The site on this Pseudomonas CZB domain-containing protein posed a problem of mixed chemistry. Its largely helical surface set small alanines and aromatic tyrosines among charges of both signs, so a binder had to cover nonpolar ground without burying charged groups unpaired.

Target sequence: MSTVAEGSASVSALRSFCELAKLDHLIYKFRVYKVLFGVSQERGSDFTDHTHCRLGKWYREGDGALHYAHLAGYKDIDAPHAAVHRCAFDAIDAHASGDTAAMLKAVAEMESASLAVQEGLERVVASGEQSPSLLQRRRESEAQSR

Starting antibody Fv: VH: QVQLQESGPGLVKPSETLSLTCTVSGFGKPLEEWHWVRQAPGKGLEWLGVINDGGETEYNTPFTSRLTISVDTSKNQFSLKLSSVTAADTAVYYCARGDLWIIDHWGQGTLVTVSS VL: EIVLTQSPDFQSVTPKEKVTITCRASQSVVYGLHWYQQKPDQSPKLLIKHAVELVSGIPSRFSGSGSGTDFTLTINSLEAEDAATYYCQQDKSDPYTFGQGTKLEIK

The two are predicted to dock like this:
């Protein structure tokens, strides 16, 4: 029963994690902006790629992969999540080299990708809240966009 | 390092069932999926379908009535059956692994000719 | 179904030149676009995932760019071994689809 109860209770944990992941990425972006505004000495090497942050670990190996991977929207998170981290690194690199146009472009792309991550997380949460039985399957057949 | 190997008959008669097996080095990673993709001679790649280790499948729309993909995790194999074949089904057939849904490793491919 | 259209279908190129191949999706795939290389008589090989991420072990002369509907694969300094057919592929929506391919030959 504890394994089944863990699976059934996972929808509540999913909402909580979604809010934590959003906060983590807000903090991540603030760290980037502090570098770009000259109030932080962090370099690109001080920033993780998307596989080593909390969302990335949850997604690839953690509770996301184990319990939520079948939900609509789940697959849609990884590519924009990777883009957030890549664009953050590109912005810092452009800033260090003095390329303001490239820096501003990277920031715009980072923010667009960040929005796509939030939208994907919310779709996953909405799907889980509406369909608890999906916790028993790894893949849904039907018109899911993937 | 993942390894995939296709096996099965290279010649199939029209109207019969094409049957292939892919032997893999192992199953067990979360979010692994196992694909079949084919390539007619001189043509591009065509995705046929996918199966996970729980047996759940998705098929490309033109093949939903003729295609069956199955998995046997105890034998480290997954398989393809394509019924009612015609000359249009002549192709090189590839099995492939998806990791986090991205197709990242391919078998060497096996040519299947549909001919009387 | 999402149709991927590559350009050009064929290109004859000189070693050490920069090569650009494009892929246009019929609707947005966001970053769900991947690039494969297929050398003659070989199986495809993944080069770039998520439009822009170079796969470990792939030479740094390869790069990808784009998001949404317009994508580009670039080979900065072509080498003879890069003669192959290149495919884009999307996995944003079922069914997975491939572009028609771009064949590169060495002059």
């Amino acid at each position: 029963m504890s394994t089944v109860a863990e699976g059934s209770a996972s929808v509540s944990a999913l909402r909580s994690f979604c809010e934590l992941a959003k906060l983590d990425h807000l903090i991540y972006k603030f760290r980037v902006y502090k570098v770009l505004f000259g109030v932080s000495q962090e370099r690109g090497s001080d920033f993780t790629d998307h596989t080593h942050c909390r969302l990335g670990k949850w997604y690839r190996e953690g509770d996301g992969a184990l319990h939520y991977a079948h939900l609509a929207g789940y697959k849609d998170i990884d590519a924009p999540h990777a883009a957030v981290h890549r664009c953050a690194f590109d912005a810092i690199d452009a800033h260090a080299s003095g390329d303001t146009a490239a820096m501003l472009k990277a920031v715009a792309e980072m923010e667009s990708a960040s929005l796509a991550v939030q939208e994907g997380l919310e779709r996953v949460v909405a799907s889980g809240e509406q369909s608890p039985s999906l916790l028993q399957r790894r893949r849904e057949s039907e018109a899911q966009s993937r | 390092q993942v390894q995939l190997q296709e096996s099965g008959p290279g010649l199939v008669k029209p109207s019969e069932t094409l049957s292939l097996t892919c032997t893999v080095s192992g199953f067990g990673k979360p979010l692994e999926e196992w694909h079949w993709v084919r390539q007619a001679p001189g043509k591009g790649l065509e995705w046929l379908g996918v199966i996970n280790d729980g047996g759940e499948t998705e098929y490309n729309t033109p093949f939903t009535s003729r295609l069956t993909i199955s998995v046997d995790t105890s034998k480290n194999q997954f398989s393809l059956k394509l019924s009612s074949v015609t000359a249009a089904d002549t192709a090189v057939y590839y099995c492939a692994r998806g990791d986090l849904w991205i197709i990242d490793h391919w078998g060497q491919g096996t040519l299947v000719t549909v001919s009387s | 179904e999402i149709v991927l259209t590559q350009s050009p279908d064929f290109q004859s190129v000189t070693p050490k030149e920069k090569v650009t191949i494009t892929c246009r999706a019929s609707q947005s795939v966001v970053y769900g676009l991947h690039w494969y290389q297929q050398k003659p008589d070989q199986s495809p090989k993944l080069l770039i995932k998520h439009a822009v991420e170079l796969v470990s072990g792939i030479p740094s002369r390869f790069s990808g760019s784009g998001s949404g509907t317009d994508f580009t694969l670039t080979i900065n300094s072509l080498e003879a071994e890069d003669a192959a057919t290149y495919y884009c592929q999307q996995d944003k929506s079922d069914p997975y689809t491939f572009g028609q391919g771009t064949k590169l030959e060495i002059k």

All structures and binding outcomes here were predictions, with no experimental measurements behind them. The prefixes H: and L: mark the antibody's heavy and light chains, and unprefixed residues belong to the target. Numbering runs sequentially along each chain rather than following an antibody scheme. Each mutant was compared with the parent sequence, meaning the best design up to that point.

## Mutant 1: CDR-H2

H:p.Gly54Arg replaced a glycine that had no stable contact with the target. Computed binding went up, and this mutant became the parent sequence. The arginine only grazed Ala69 and His70, but the pose shifted: H:Trp101 exchanged packing against Tyr59 for a hydrogen bond to it, and H:Leu31 left Ala69. Replacing a flexible glycine may have mattered more than adding a charge.

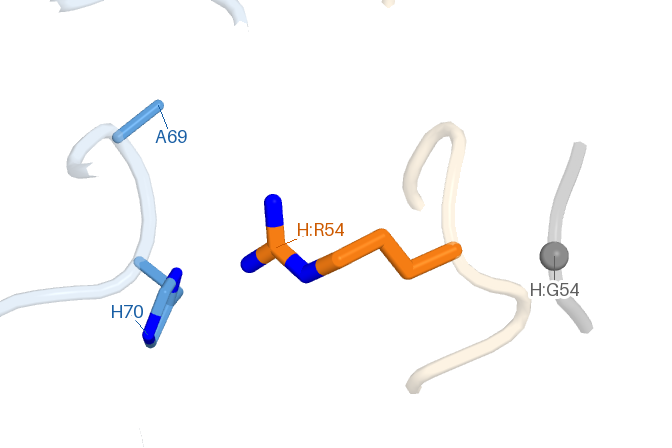
H:p.Gly54Arg beside Ala69 and His70, with the old residue in gray, the new side chain in orange and target residues in blue. Here and below, any dashes link polar atoms that lie close in one sampled model; the description keeps to bonds found in a majority of the models.

## Mutant 2: CDR-H1 and CDR-H3

H:p.Leu31Tyr/H:p.Asp99Ile altered a leucine resting on Ala65 and an aspartate salt-bridged to Arg60. The mutant was predicted to bind far worse and was dropped. It could not be placed reliably on the target. Isoleucine cannot pair with arginine's charge, and tyrosine may have crowded the leucine's space, but the two effects could not be separated.

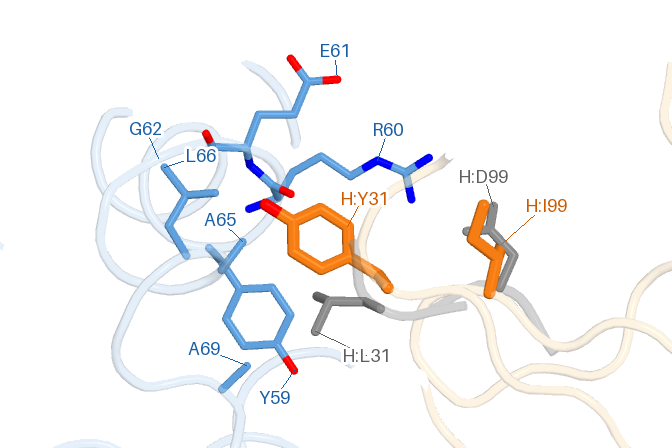
H:p.Leu31Tyr/H:p.Asp99Ile laid onto the parent sequence's pose, near Tyr59, Arg60, Ala65 and Ala69.

## Mutant 3: CDR-L1

L:p.Tyr31Arg exchanged a ring that lay across Ala79, Pro80, Ala83 and Ala113. It ranked far lower, leaving the parent sequence in place. No trustworthy complex emerged. These small nonpolar residues probably suited a flat ring and offered nothing to compensate for stripping water from a charged side chain.

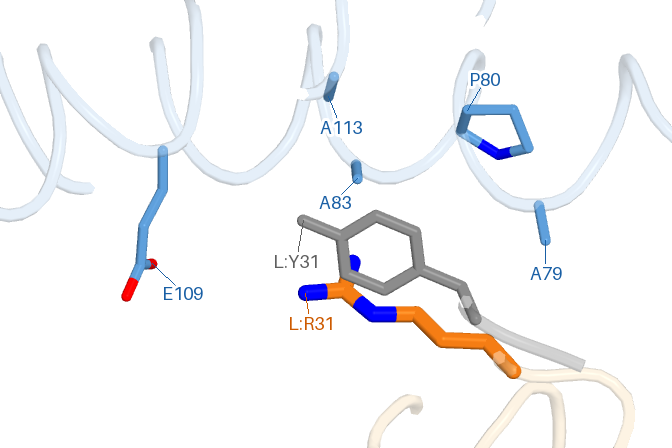
L:p.Tyr31Arg with Ala79, Pro80, Ala83, Glu109 and Ala113.

## Mutant 4: CDR-H1

In H:p.Pro30Trp, the original proline only brushed Ala65. Computed binding went down sharply, and the change was discarded. The mutant's placement was uncertain, and so light a contact hardly explained the loss. Proline may have held the loop in shape, or the indole may have been too bulky.

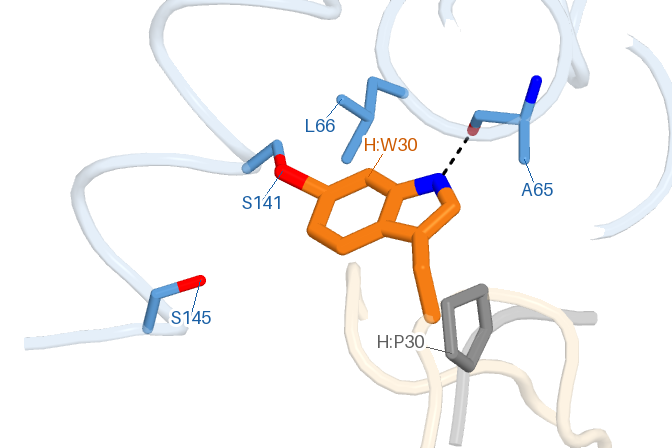
H:p.Pro30Trp near Ala65, Leu66, Ser141 and Ser145.

## Mutant 5: CDR-H2 and CDR-H3

H:p.Arg54Phe/H:p.Trp101Phe replaced the arginine skimming Ala69 and His70, along with the tryptophan that hydrogen-bonded to Tyr59 and leaned on Tyr74 and Lys75. The pair was expected to reduce affinity greatly and was not kept. Modelling gave no dependable pose. Phenylalanine lacks tryptophan's breadth and hydrogen-bond donor, a plausible cause, although this mutant isolated neither change.

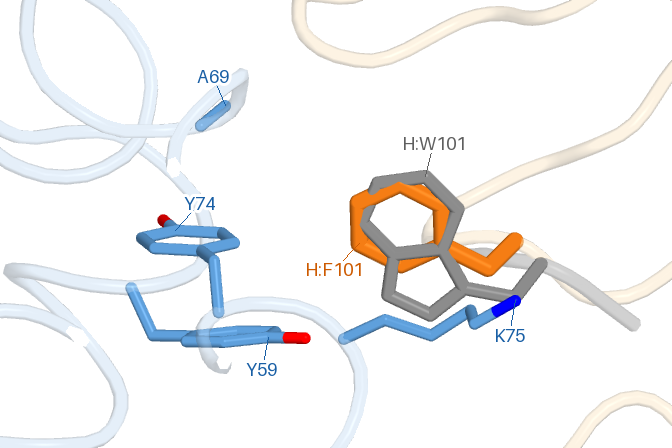
H:p.Trp101Phe among Tyr59, Ala69, Tyr74 and Lys75.

## Mutant 6: CDR-L1 and CDR-L3

L:p.Gly32Ser/L:p.Asp91Glu changed a glycine with no lasting target contact and an aspartate that met Lys75 through packing and a backbone hydrogen bond. This mutant ranked higher, and both changes entered the parent sequence. L:Glu91 kept the hydrogen bond and added a salt bridge to Lys75, while L:Ser32 just reached Ala79. Glutamate's extra methylene plausibly brought the charges together, but the serine may also have contributed.

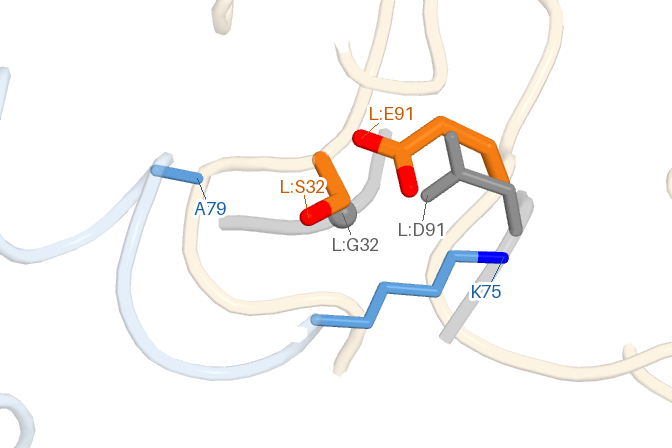
L:p.Gly32Ser/L:p.Asp91Glu with Lys75 and Ala79.

## Mutant 7: CDR-H2

H:p.Arg54His replaced an arginine that by then rested against His70. Computed binding held about level, so arginine stayed. The histidine packed against Arg138 and Glu142 instead and hydrogen-bonded to both. These contacts near the target's C-terminus were apparently worth no more than the one they displaced.

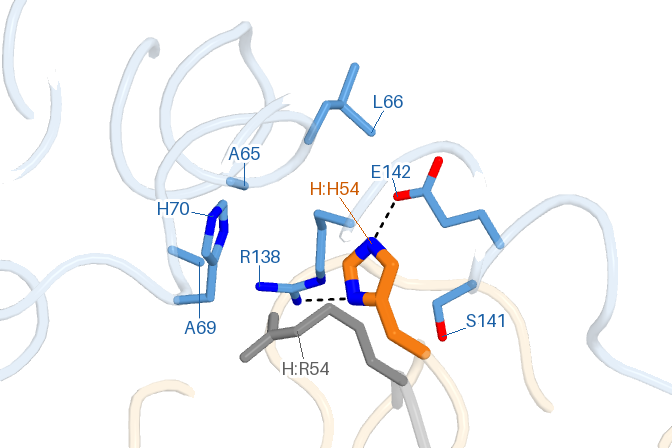
H:p.Arg54His with Ala69, His70, Arg138 and Glu142.

## Mutant 8: CDR-L1

L:p.Tyr31Phe removed the hydroxyl from a ring then covering Ala79 and Ala83. The mutant ranked about the same and was not adopted. Phenylalanine covered both alanines plus Pro80 and Ala113, while H:Leu31 lost a contact with Tyr74. Taken with the arginine result, this suggested that the patch favored the ring and had little use for the hydroxyl.

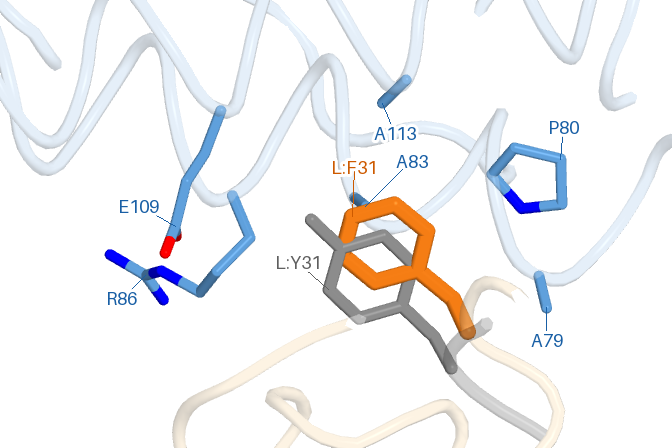
L:p.Tyr31Phe beside Ala79, Pro80, Ala83 and Ala113.

## Mutant 9: CDR-H2

H:p.Arg54Phe, this time alone, replaced the arginine lying against His70. Predicted affinity scarcely moved, and the parent sequence stood. The ring settled on Arg138 and Glu142, and H:Leu31 again parted from Tyr74. This tolerance pointed to H:p.Trp101Phe as the likelier liability in mutant 5, though the parent sequence had changed in between.

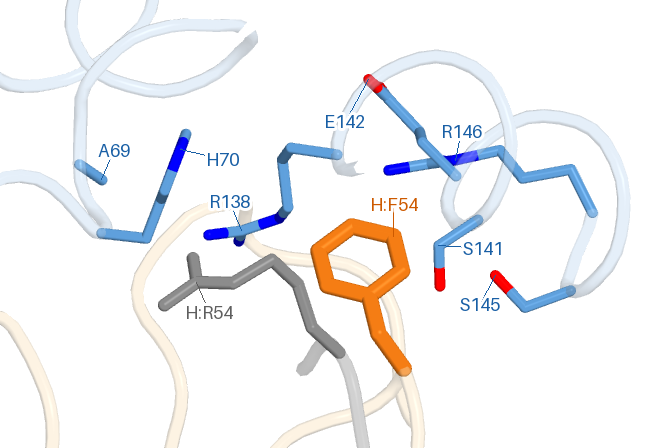
H:p.Arg54Phe near His70, Arg138 and Glu142.

## Mutant 10: CDR-L2

L:p.Val52Ala trimmed a side chain that pressed against Arg86. It was predicted to bind better and became the parent sequence. Alanine kept the Arg86 contact, L:Tyr31 extended its packing to Pro80 and Ala113, and H:Leu31 lost Tyr74. The smaller residue may have let the light chain sit more snugly on the nonpolar patch.

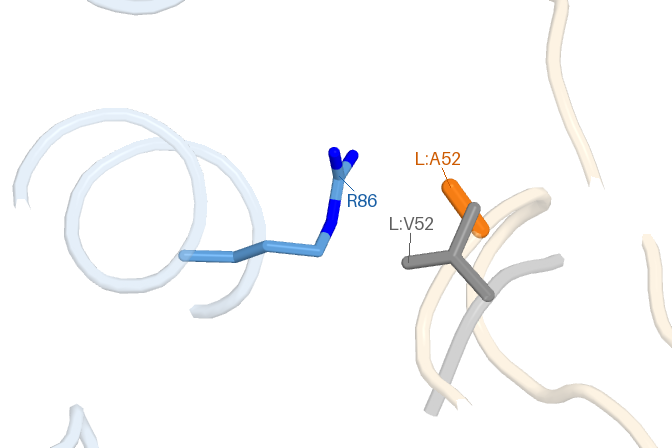
L:p.Val52Ala next to Arg86.

## Mutant 11: CDR-H2

H:p.Glu56Leu replaced an acid with no consistent partner on the target. The ranking was essentially unchanged, and glutamate was retained. Leucine found no steady partner either, suggesting that this position lay outside the working interface.

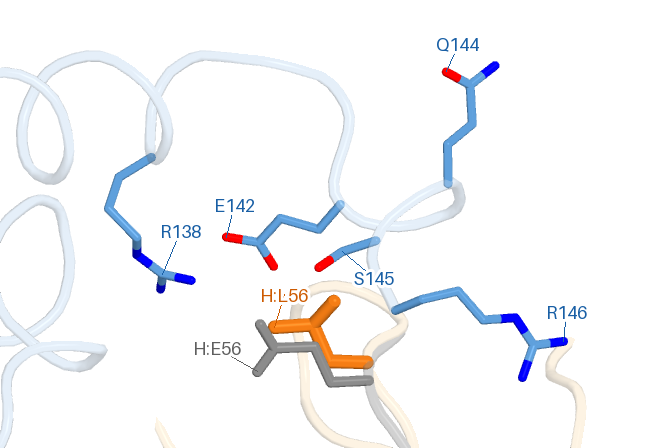
H:p.Glu56Leu with Arg138, Glu142, Ser145 and Arg146.

## Mutant 12: CDR-H3

H:p.Trp101Tyr exchanged the indole nestled against Tyr59, Tyr74 and Lys75. The change was expected to leave affinity much as it was, and tryptophan remained. Tyrosine hydrogen-bonded to Tyr59 and packed against Tyr59, Lys75 and Asp78. An aromatic ring bearing a polar group may have been what this position needed, although phenylalanine was never tested here alone.

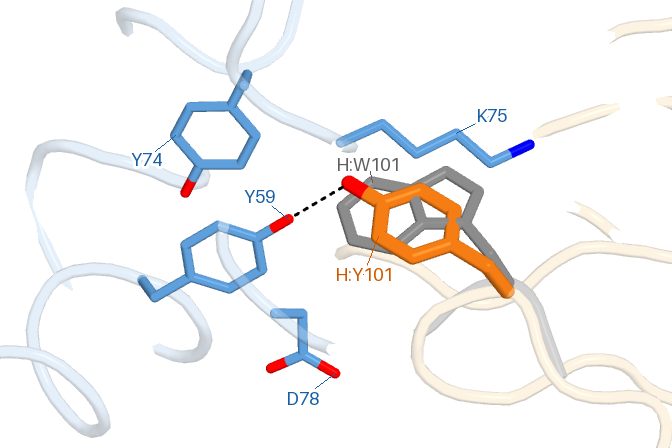
H:p.Trp101Tyr among Tyr59, Tyr74, Lys75 and Asp78.

## Mutant 13: CDR-L2 and CDR-L3

L:p.His50Tyr/L:p.Tyr96Glu altered a histidine lying on Ala79 and Ala82 and a tyrosine hydrogen-bonded to Lys75. Computed binding stayed similar, so neither change was carried forward. L:Tyr50 kept both alanine contacts and added packing and a hydrogen bond with Asp78, while H:Leu31 regained Tyr74. L:Glu96 made only glancing contact with Lys75 despite their opposite charges. A gain and a loss may have cancelled, or both changes may have been neutral.

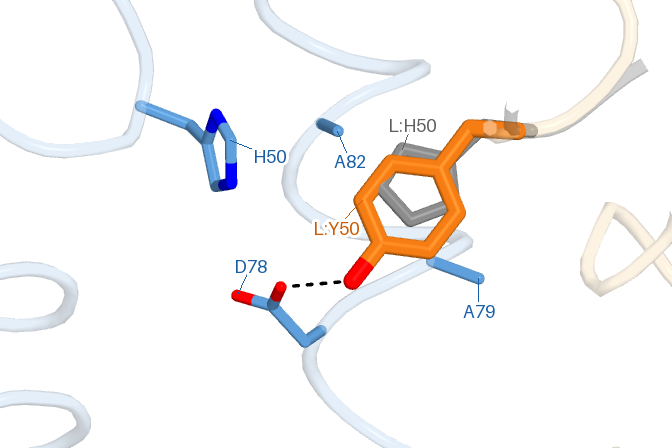
L:p.His50Tyr with Asp78, Ala79 and Ala82.

## Mutant 14: CDR-L3

L:p.Asp94Trp replaced an aspartate in marginal contact with Lys75. The mutant ranked alongside the parent sequence and did not displace it. Tryptophan lay against the lysine, but the added packing was perhaps too peripheral to matter.

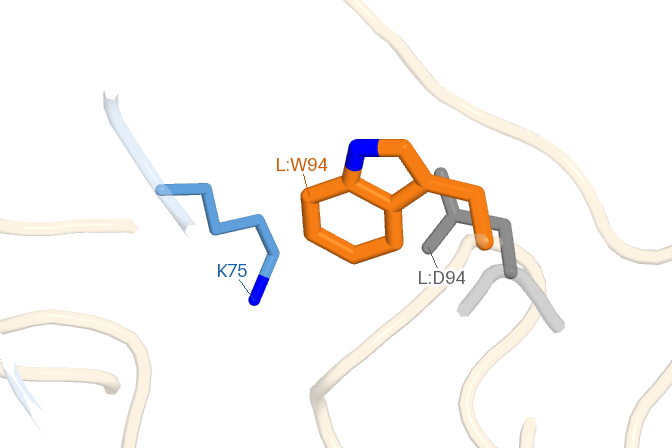
L:p.Asp94Trp beside Lys75.

## Mutant 15: CDR-H2

H:p.Arg54Ile replaced the arginine, which was once more only skirting Ala69 and His70. It was predicted to bind about equally well and was set aside. Isoleucine rested on Arg138, and neighboring H:Asp53 gained a salt bridge to Arg139. With such different side chains performing alike, the benefit at this position probably came from replacing glycine.

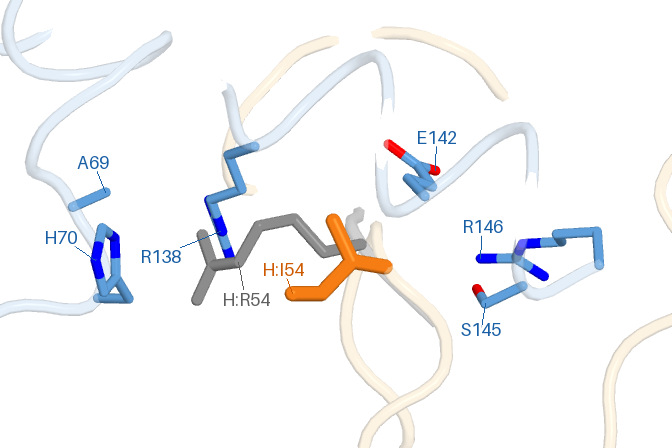
H:p.Arg54Ile with Ala69, His70, Arg138 and Glu142.

## What the predictions favored

The best design was mutant 10, which carried H:p.Gly54Arg/L:p.Gly32Ser/L:p.Val52Ala/L:p.Asp91Glu. It ranked far higher than the start, and its interface was modelled with confidence.

Final sequence: VH: QVQLQESGPGLVKPSETLSLTCTVSGFGKPLEEWHWVRQAPGKGLEWLGVINDRGETEYNTPFTSRLTISVDTSKNQFSLKLSSVTAADTAVYYCARGDLWIIDHWGQGTLVTVSS VL: EIVLTQSPDFQSVTPKEKVTITCRASQSVVYSLHWYQQKPDQSPKLLIKHAAELVSGIPSRFSGSGSGTDFTLTINSLEAEDAATYYCQQEKSDPYTFGQGTKLEIK

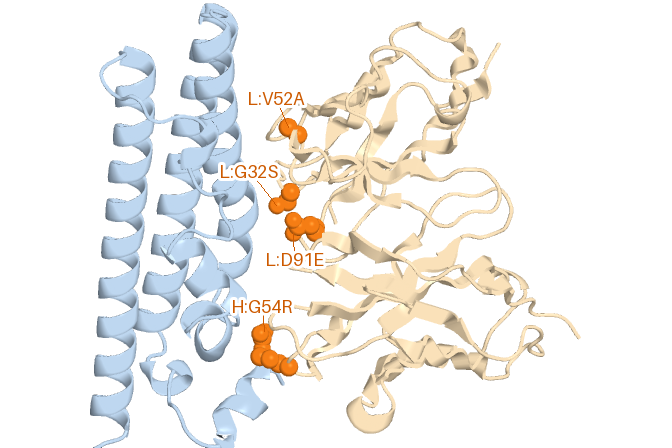
The whole final complex, with the target in pale blue, the binder in pale orange and side chains that differ from the start as orange spheres.

The predictions favored aromatic packing flanked by paired charges. The patch of Ala79, Pro80, Ala83 and Ala113 suited tyrosine or phenylalanine at L:31, and the surface around Tyr59 and Lys75 suited tryptophan or tyrosine at H:101. H:Leu31 and H:Leu100 added nonpolar cover on Tyr59. Salt bridges joined H:Asp99 to Arg60, L:Lys92 to Asp76 and L:Glu91 to Lys75, which also hydrogen-bonded to L:Tyr96.

Computed binding also favored glutamate at L:91 together with serine at L:32, a small alanine at L:52 against Arg86, and any of the tested side chains over glycine at H:54. Extra contacts with the target's C-terminal stretch brought no predicted gain. The predictions argued against putting a charge on the alanine patch at L:31 or replacing H:Pro30 with a bulky residue. With less certainty, they also warned against phenylalanine at H:101 and against enlarging H:Leu31 while removing the acid at H:99.